Designing a minibinder against the protein Q9ZU90

The target is the protein with UniProt accession Q9ZU90, and the sequence used may be just one domain of it. Its site is a largely helical surface where nonpolar side chains lie among polar and charged ones, together with a mostly loop region nearer the C-terminus.

Target sequence: MKTELEEEEEEEWRSVHEVLLIVLPYLHSLFELLSMIRVSRSLRDAIRDETALWTKLVIEPPLSSRLTDDILSEFSSKSAGKLKTLILRQCLMVTNKGLRRVVDANPLITKIIVPGCSGLTPEGIMECVESLSKNNHKLETLHINGVNGFTKQHLSALYTYLSSEGTIDLEVCPKCDEVRMIPSCSRESCNQKQRKCRGCWLCIPRCAECAVCLVGSDTESQEAACGNDDVLCLECWLVLPKCRFCNKPYCTNHSSRRHEIAITDAASRPSFECEACYYRAGTNPYEVDYQI

Starting binder, 100 residues: TDQERINDYMQEANELQDEGNYELAVLMFFLAIFISREHNDKTMVAQIYNRLATLFSQMGNHELAIWWYRFALDVADELGDQETIQDVRDELERIKSQHE

The two are predicted to dock like this:
């Protein structure tokens, strides 16, 4: 017979479990899961016991910088062979062997999304995809942008392993004939089948933030602080934070390059200084004078 | 409406956090995060990241608190929200000074 206090504890635990079941379908990343595991033993045990939660494995910064092949195998094993979606963003320490091990243990994978995993090669990707093709299995999604060295022959072979509606995030660029990522353009004029903007990042000038094309006389471009002649559309330029001295913004991907300026009084808000202004300020007073 | 749901989840999460019911508070914050992300409400996302950081600091898990504060900084920097940036920096310095 449970006491009144023990019944209250059980009701609270069941309430936590009921809310957890509502949250589970919306979880995005392993870091969110690991954070919840650290809240309580009860929550850790509930998450560990829910095997359906582990059909999708998402590893991205900051955790991705610590992910080795062995750690990847450990996390993927929680799926008990039922992993369907694997997303690895910027996992620089993962190799072809590590990816192959996960794929061999998880024959139900239909989505492989590995942007920025520079330890992978086209040959390693081909081996994984070939392994998954057993038993008439078809991939639905293969995002491999950032893996260098894909050829037209690789791309053609990869498509034989995809479902009829499957996608690969690389294609033959119509401008340079290389296998590249070709960003979609959200401009309405480009959606009207104006094909002048179809091309890779090297061939078509684009906003560094939103990827809309900046070709033609009816578009404006603004300088970014990011370097390498990166430019922005006016809309993105207007909303992105600006360097206090040169009034140029970083795109979101390069926002870590900001040098924050400490607040010295309550009326002043913190702002940032871009790398170019930061390193110039002590050596060239004329440029500092006219930038603000 | 979804904005009312976000507000309700945040209100309940804050009350649960004040009561020390961290299990439910975290779950309510994650419900609010999901809706906020779907609406691209980065201001709300930064606020929720900041609340999660505070929650983990209250629990004594300062390593996770620092990471959630850094996530809040990343979003506030993207928005140019200098007040949030300074508030989060102040909290990070407080945590570091308490554990030196």
């Amino acid at each position: 017979m449970k006491t009144e206090l023990e019944e209250e504890e059980e009701e609270e635990w069941r309430s936590v479990h009921e809310v957890l079941l509502i949250v589970l379908p919306y979880l995005h990343s392993l870091f969110e899961l690991l954070s919840m595991i650290r809240v309580s033993r009860s929550l850790r045990d509930a998450i560990r016991d829910e095997t359906a939660l582990w059909t999708k494995l998402v590893i991205e910064p900051p955790l991705s910088s610590r992910l080795t092949d062995d750690i990847l195998s450990e996390f993927s094993s929680k799926s008990a062979g039922k992993l369907k979606t694997l997303i690895l963003r910027q996992c620089l320490m993962v190799t072809n062997k590590g990816l192959r091990r996960v794929v061999d243990a998880n024959p139900l994978i239909t989505k492989i999304i590995v942007p920025g995993c520079s330890g992978l090669t086209p040959e390693g990707i081909m081996e994984c995809v070939e392994s998954l093709s057993k038993n008439n299995h078809k991939l639905e999604t293969l995002h491999i942008n950032g893996v260098n060295g894909f050829t037209k022959q690789h791309l053609s072979a990869l498509y034989t392993y995809l479902s009829s509606e499957g996608t690969i995030d690389l294609e033959v660029c119509p401008k340079c004939d290389e296998v590249r990522m070709i960003p979609s353009c959200s401009r309405e004029s480009c959606n009207q089948k104006q094909r002048k903007c179809r091309g890779c990042w090297l061939c078509i000038p684009r906003c560094a933030e939103c990827a809309v094309c900046l070709v033609g006389s009816d578009t404006e471009s603004q300088e970014a602080a990011c370097g390498n002649d990166d430019v922005l559309c006016l809309e993105c330029w207007l909303v992105l934070p600006k360097c206090r001295f040169c009034n140029k913004p970083y795109c979101t991907n390069h926002s870590s390059r900001r040098h924050e300026i400490a607040i010295t009084d309550a009326a002043s808000r913190p702002s940032f200084e871009c790398e170019a202004c930061y390193y110039r300020a002590g050596t060239n007073p004329y440029e500092v004078d006219y930038q603000i | 409406t979804d904005q009312e749901r976000i507000n309700d989840y945040m209100q309940e999460a804050n009350e649960l956090q004040d009561e020390g019911n961290y299990e439910l508070a975290v779950l309510m914050f994650f419900l609010a995060i999901f809706i906020s992300r779907e609406h691209n409400d980065k201001t709300m996302v930064a606020q929720i990241y900041n609340r999660l950081a505070t929650l983990f600091s209250q629990m004594g898990n300062h390593e996770l608190a620092i990471w959630w504060y850094r996530f809040a900084l990343d979003v506030a920097d993207e928005l140019g929200d200098q007040e949030t940036i300074q508030d989060v920096r102040d909290e990070l310095e407080r945590i570091k000074s308490q554990h030196e």

All structures and outcomes here are computed rather than measured, and real binding may differ.

In the starting model, binder helix 2 lies against target Val16, Val19, Val23 and Met36. Binder helix 3 covers target Val39, helix 4 meets target Phe31, Ser35 and Pro62, and helix 5 reaches the region around target Glu260. Each variant changes the best binder so far, called the baseline, and is compared with it.

Variant 1. For p.Val26Leu/p.Asp77Thr, the predicted binding affinity declines. In binder helix 2, Leu26 meets the same target residues as valine, Met36 and Val39, so its extra carbon brings no new partner, although binder Leu27 gains target Met36. In helix 4, binder Asp77 makes a backbone hydrogen bond to target Arg258 but sits near the like charge of target Glu260. Neutral threonine removes that repulsion, yet here it loses the bond and only grazes target Ser255. Either change could be responsible, and neither is kept.

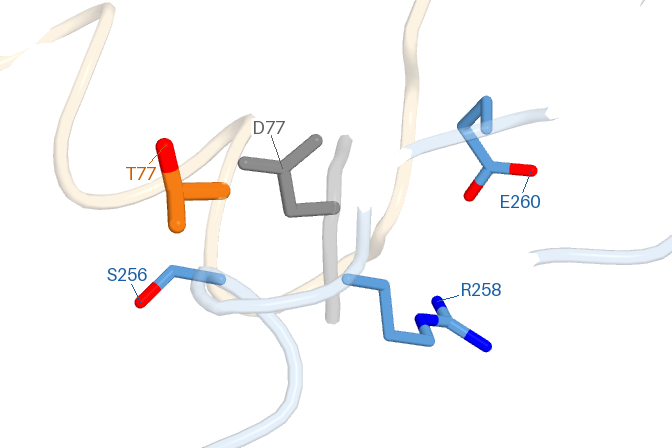
The p.Asp77Thr change, with the old side chain gray, the new one orange, and target Ser256, Arg258 and Glu260 blue. The close-ups each come from a single predicted structure, whose polar contacts are dashed; the text counts only contacts that most of the models share.

Variant 2. The p.Phe71Met/p.Asp77Thr variant, modelled in complex with the target, seems about the same as a binder. In helix 4, binder Phe71 rests on target Phe31 and Pro62, whereas methionine reaches only Phe31. Binder Thr77 keeps the backbone bond to target Arg258 this time, and binder Gln82 loses target Pro270. An aromatic ring thus appears dispensable at position 71, though the two changes could offset each other. The starting design remains the baseline.

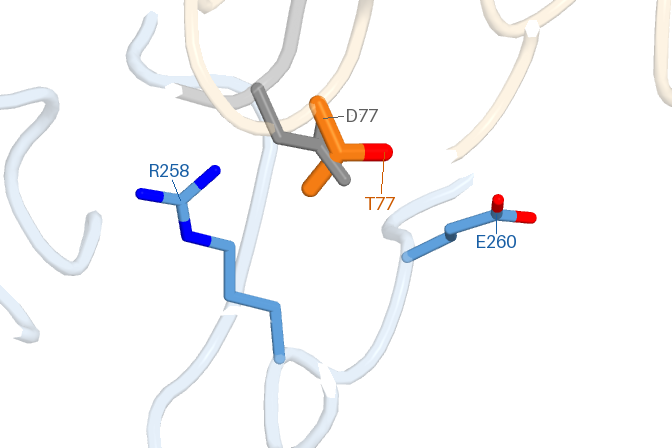
The p.Asp77Thr change beside target Arg258 and Glu260.

Variant 3. When p.Arg70Leu/p.Asp77Thr is modelled, the complex is slightly destabilized. Binder Arg70, in helix 4, has no consistent partner, while leucine there meets target Tyr290. Binder Thr77 leans on target Arg258 without the hydrogen bond, and binder Phe34 gains target Val23 and Leu27. The added packing brings no net benefit, and the contacts do not clearly explain why. Both changes are dropped.

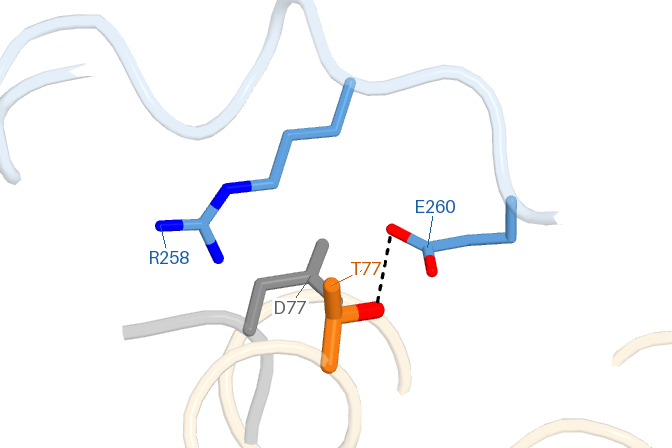
Target Arg258 and Glu260 around the binder's p.Asp77Thr change.

Variant 4. For p.Met59Leu/p.Asp77Thr, the predicted affinity improves. Binder residue 59, in helix 3, sits against target Val39 as either methionine or leucine. Binder Thr77 only brushes target Pro241 and Arg258, with both the backbone bond and the charge repulsion gone. Since Thr77 also appears in three variants that bring no gain, leucine is the likelier contributor. Its branched, less flexible side chain may fit against the valine with less loss of freedom. Both changes enter the baseline.

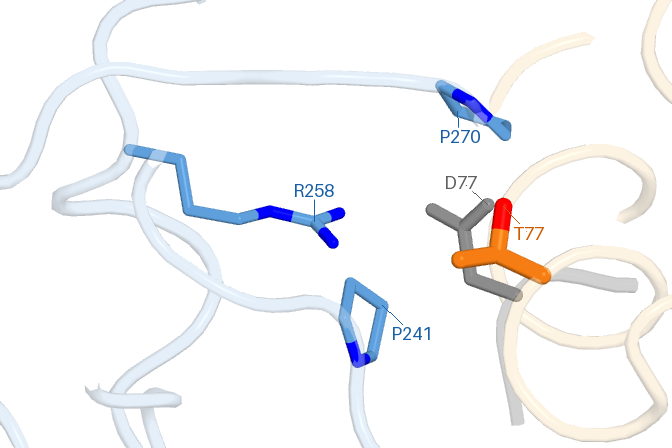
The p.Asp77Thr change near target Pro241, Arg258 and Pro270, with the old binder laid onto the new pose.

Variant 5. Modelled with the target, p.Leu59Met/p.Leu79Tyr is seemingly a weaker binder. The restored binder Met59 still contacts target Val39. Binder residue 79, in helix 4, has no lasting target contact as leucine or tyrosine, while binder Gln82 picks up target Ile263. The result fits a preference for Leu59, although tyrosine could also disturb the binder's own fold. The baseline stands.

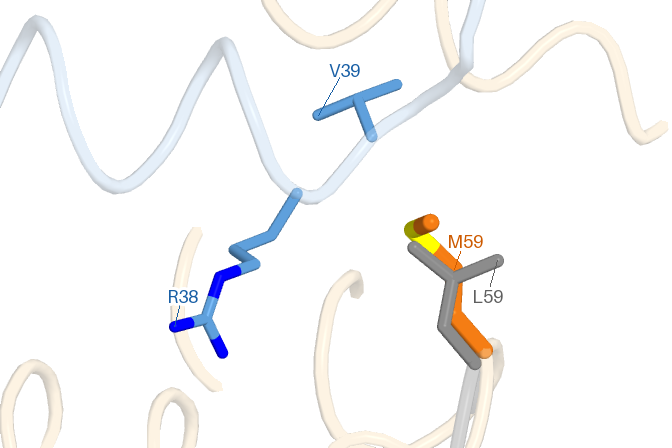
The p.Leu59Met change by target Arg38 and Val39, with the old binder superposed on the new pose.

Variant 6. When p.Phe56Thr/p.Ile66Phe is modelled, the complex is greatly destabilized. In helix 3, binder Phe56 covers target Ser35 and Val39, and the much smaller threonine holds neither. In helix 4, binder Phe66 reaches target Asn284 and Tyr286, where isoleucine has no regular partner. The binder shifts: its Leu27 gains target Met36, its Trp67 gains target Val288, and its Glu63 approaches the like charge of target Asp289. Losing the ring at 56 plausibly leaves a gap that the new contacts cannot repay, but the two changes are not separated. Neither is retained.

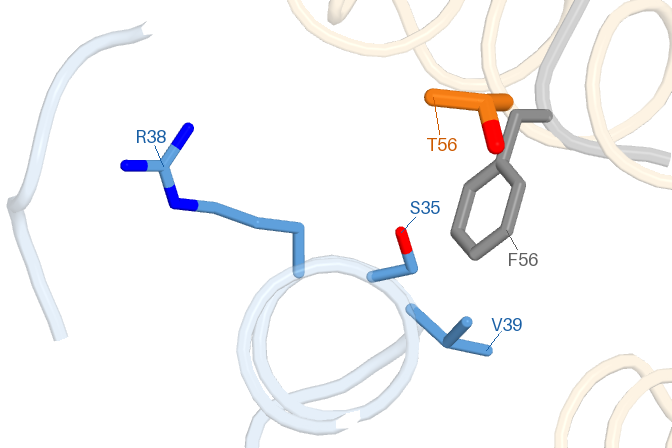
The p.Phe56Thr change with target Ser35, Arg38 and Val39.

Variant 7. For p.Gln82Arg/p.Arg89Glu, the computed affinity holds roughly steady. Both positions lie in binder helix 5. Gln82 scarcely reaches target Pro270, whereas arginine lies along target Ile263, Ala266, Ser268, Arg269 and Pro270 and hydrogen-bonds to the target backbone at Asp265, Ala266 and Ser268. Reversing the charge at 89, however, removes a salt bridge to target Glu260 and contact with target Ile263. Gain and loss may cancel, or these loop contacts may matter little. The baseline is unchanged.

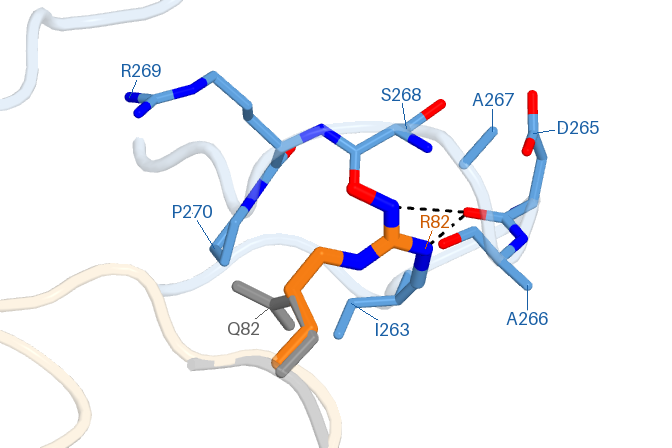
The p.Gln82Arg change beside target Ile263 and Asp265 through Pro270, with the old binder laid onto the new pose.

Variant 8. In the modelled complex, p.Phe30Met/p.Leu59Met appears to bind more weakly. Binder residue 30, in helix 2, touches target Glu32 and Met36 before and after, and binder residue 59 stays on target Val39. The contacts alone therefore offer no explanation. Flexible methionines may fill these places less snugly, and the decline again coincides with losing Leu59. The variant is set aside.

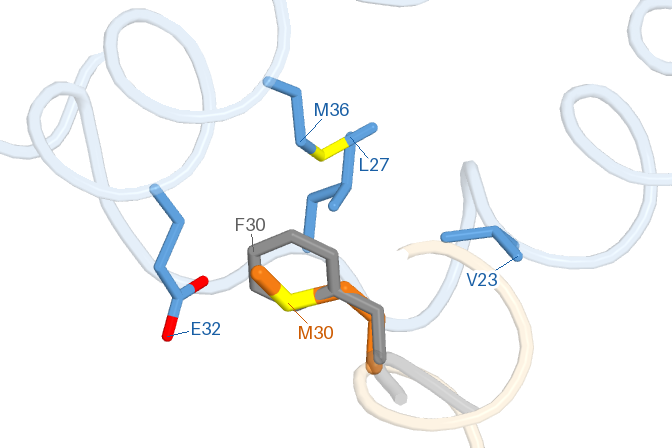
The p.Phe30Met change among target Val23, Leu27, Glu32 and Met36.

Variant 9. When p.Ile33Met/p.Leu59Met is modelled, the complex is destabilized. Binder Ile33, in helix 2, has no persistent target contact, and methionine merely skims target Glu32. Binder Met59 keeps target Val39, and binder Glu23 gains target Leu43. Met59 now accompanies a decline alongside three different companion changes, which strengthens the inference that leucine suits this spot. The baseline keeps Ile33 and Leu59.

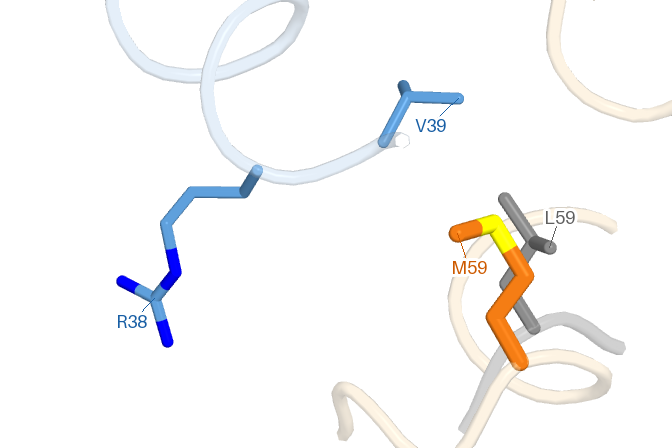
The p.Leu59Met change next to target Arg38 and Val39.

Variant 10. For p.Asn7Lys/p.Asn61Glu, the expected affinity improves. Binder Asn61, in the loop between helices 3 and 4, makes only glancing contact with target Arg38. Glutamate is longer and negatively charged, and it both lies against that arginine and forms a salt bridge with it. Binder residue 7, in helix 1, has no steady partner in either form. The bridge is the natural explanation, though an indirect effect of Lys7 is possible. Both changes are carried forward.

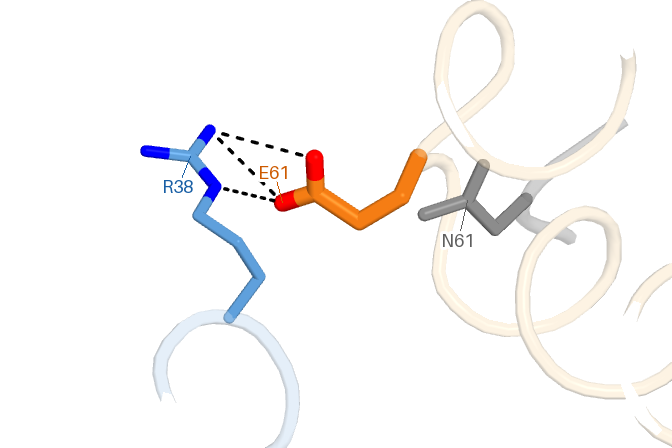
The p.Asn61Glu change with target Arg38.

Variant 11. The p.Lys7Asn/p.Leu59Met/p.Glu61Asn variant, modelled with the target, is seemingly a far weaker binder. Binder Asn61 gives up the salt bridge and hardly meets target Arg38, binder Met59 remains on target Val39, and binder residue 7 still lacks a partner. This undoes variant 10 and removes Leu59 as well, so the large drop is consistent with their benefits adding together. The baseline remains variant 10.

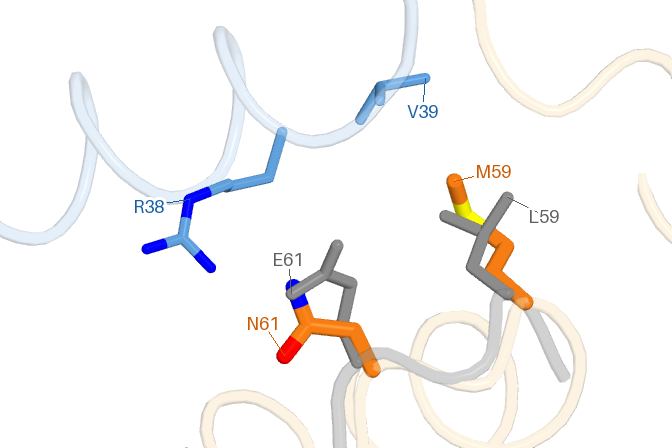
The p.Leu59Met/p.Glu61Asn changes by target Arg38 and Val39, with the old binder superposed on the new pose.

Variant 12. When p.Ile33Leu/p.Leu64Phe/p.Trp67Tyr is modelled, the stability of the complex is essentially unaffected. In helix 4, binder Phe64 keeps leucine's contacts with target Phe31 and Arg38 and adds target Leu34 and Ser35. Binder Tyr67, like tryptophan, rests on target Phe31 and Pro62, while binder residue 33 stays out of steady contact. Binder helix 2 gains some packing, and at target Glu260 a hydrogen bond from binder Gln82 replaces the salt bridge from binder Arg89. The broader reach of Phe64 yields no net gain here, and nothing is kept.

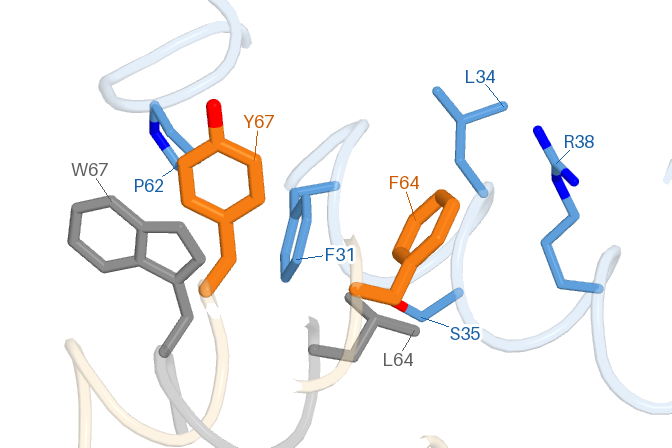
The p.Leu64Phe/p.Trp67Tyr changes against target Phe31, Leu34, Ser35, Arg38 and Pro62.

Variant 13. For p.Leu24Met/p.Leu64Phe/p.Trp67Tyr/p.Arg70Gln, the predicted affinity stays about level. Binder Met24, in helix 2, adds target Ser15 and Val19 to leucine's contact with target Val16. Binder Phe64 and Tyr67 meet the same residues as in variant 12, and Gln70, like arginine, has no regular partner. The pose moves, bringing a salt bridge between binder Glu12 and target Arg14 and a hydrogen bond between binder Glu23 and target Ser42. It also puts binder Arg5 near the like-charged target Lys2 and takes binder Phe71 off target Pro62. These effects may balance, and the baseline stands.

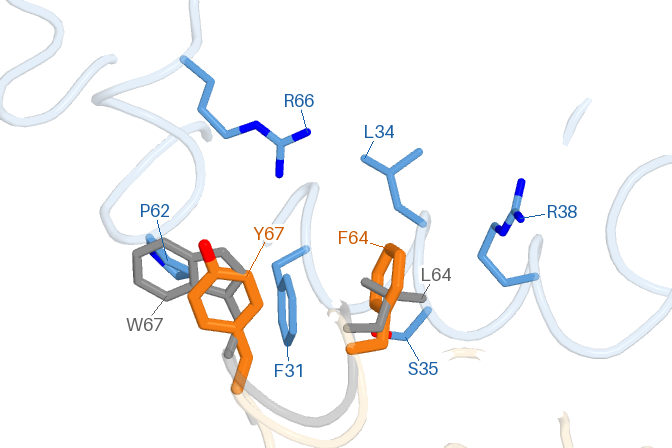
The p.Leu64Phe/p.Trp67Tyr changes with target Phe31, Leu34, Ser35, Arg38, Pro62 and Arg66.

Variant 14. The p.Leu64Phe/p.Trp67Tyr/p.Arg70Gln/p.Phe71Leu/p.Lys96Glu variant, modelled in the complex, is seemingly a stronger binder. Binder Phe64 again adds target Leu34 and Ser35. Binder Tyr67 now extends beyond target Phe31 and Pro62 to Leu63 and Arg66, and hydrogen-bonds to that arginine. Binder Leu71 keeps phenylalanine's contacts with target Phe31 and Pro62, and binder Gln70 just reaches the proline. Binder residue 96, in helix 5, has no stable contact before or after. Only Leu71 and Glu96 are absent from both preceding variants. The smaller leucine may let Tyr67 settle against the target, but no single change is isolated. All five are kept.

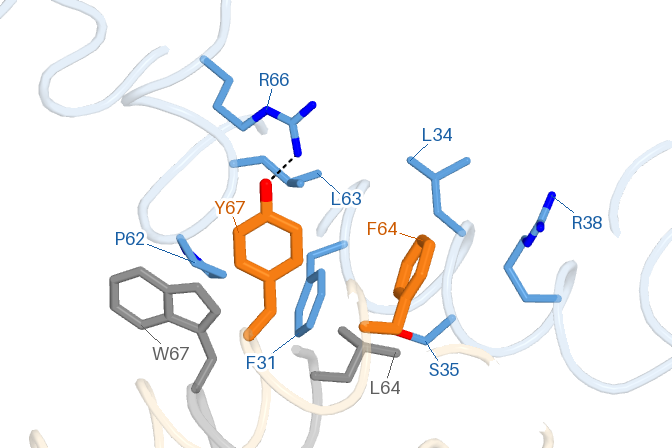
The p.Leu64Phe/p.Trp67Tyr changes among target Phe31, Leu34, Ser35, Arg38, Pro62, Leu63 and Arg66.

Variant 14 is the best design overall. Its interface is modelled with confidence, and it is predicted to bind far better than the start. It carries p.Asn7Lys/p.Met59Leu/p.Asn61Glu/p.Leu64Phe/p.Trp67Tyr/p.Arg70Gln/p.Phe71Leu/p.Asp77Thr/p.Lys96Glu.

Final binder: TDQERIKDYMQEANELQDEGNYELAVLMFFLAIFISREHNDKTMVAQIYNRLATLFSQLGEHEFAIYWYQLALDVATELGDQETIQDVRDELERIESQHE

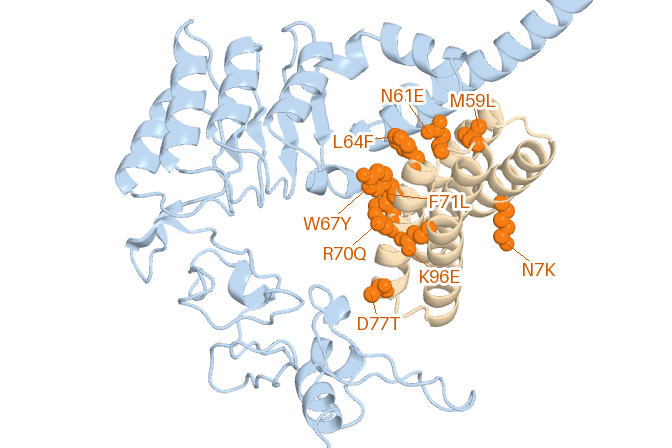
The whole final complex, with the target pale blue, the binder pale orange, and side chains that differ from the start as orange spheres.

The predictions favor a broad nonpolar face with complementary charges at its edges. On binder helix 2, Leu24, Val26, Leu27, Met28, Phe30, Leu31 and Phe34 cover the target surface around Val16, Val19, Val23 and Met36, though most are never varied. Over target Val39, the favored binder residues are a large ring at 56 and leucine at 59, the latter having the most repeated support. Around target Phe31, the models favor binder Phe64, Tyr67, Trp68 and Leu71 as a set, with the tyrosine hydrogen-bonding to target Arg66 and the tryptophan to target Ser35.

At the edges, an acidic side chain is favored at binder position 61, facing target Arg38. The final model also pairs binder Arg37, Glu63 and Arg89 with target Glu32, Arg66 and Glu260, respectively. The predictions argue against methionine at 59 and, on evidence from fewer combined changes, against a small polar residue at 56 or giving up Glu61. Extra contacts with the target's C-terminal region bring no net predicted gain in the combinations tried.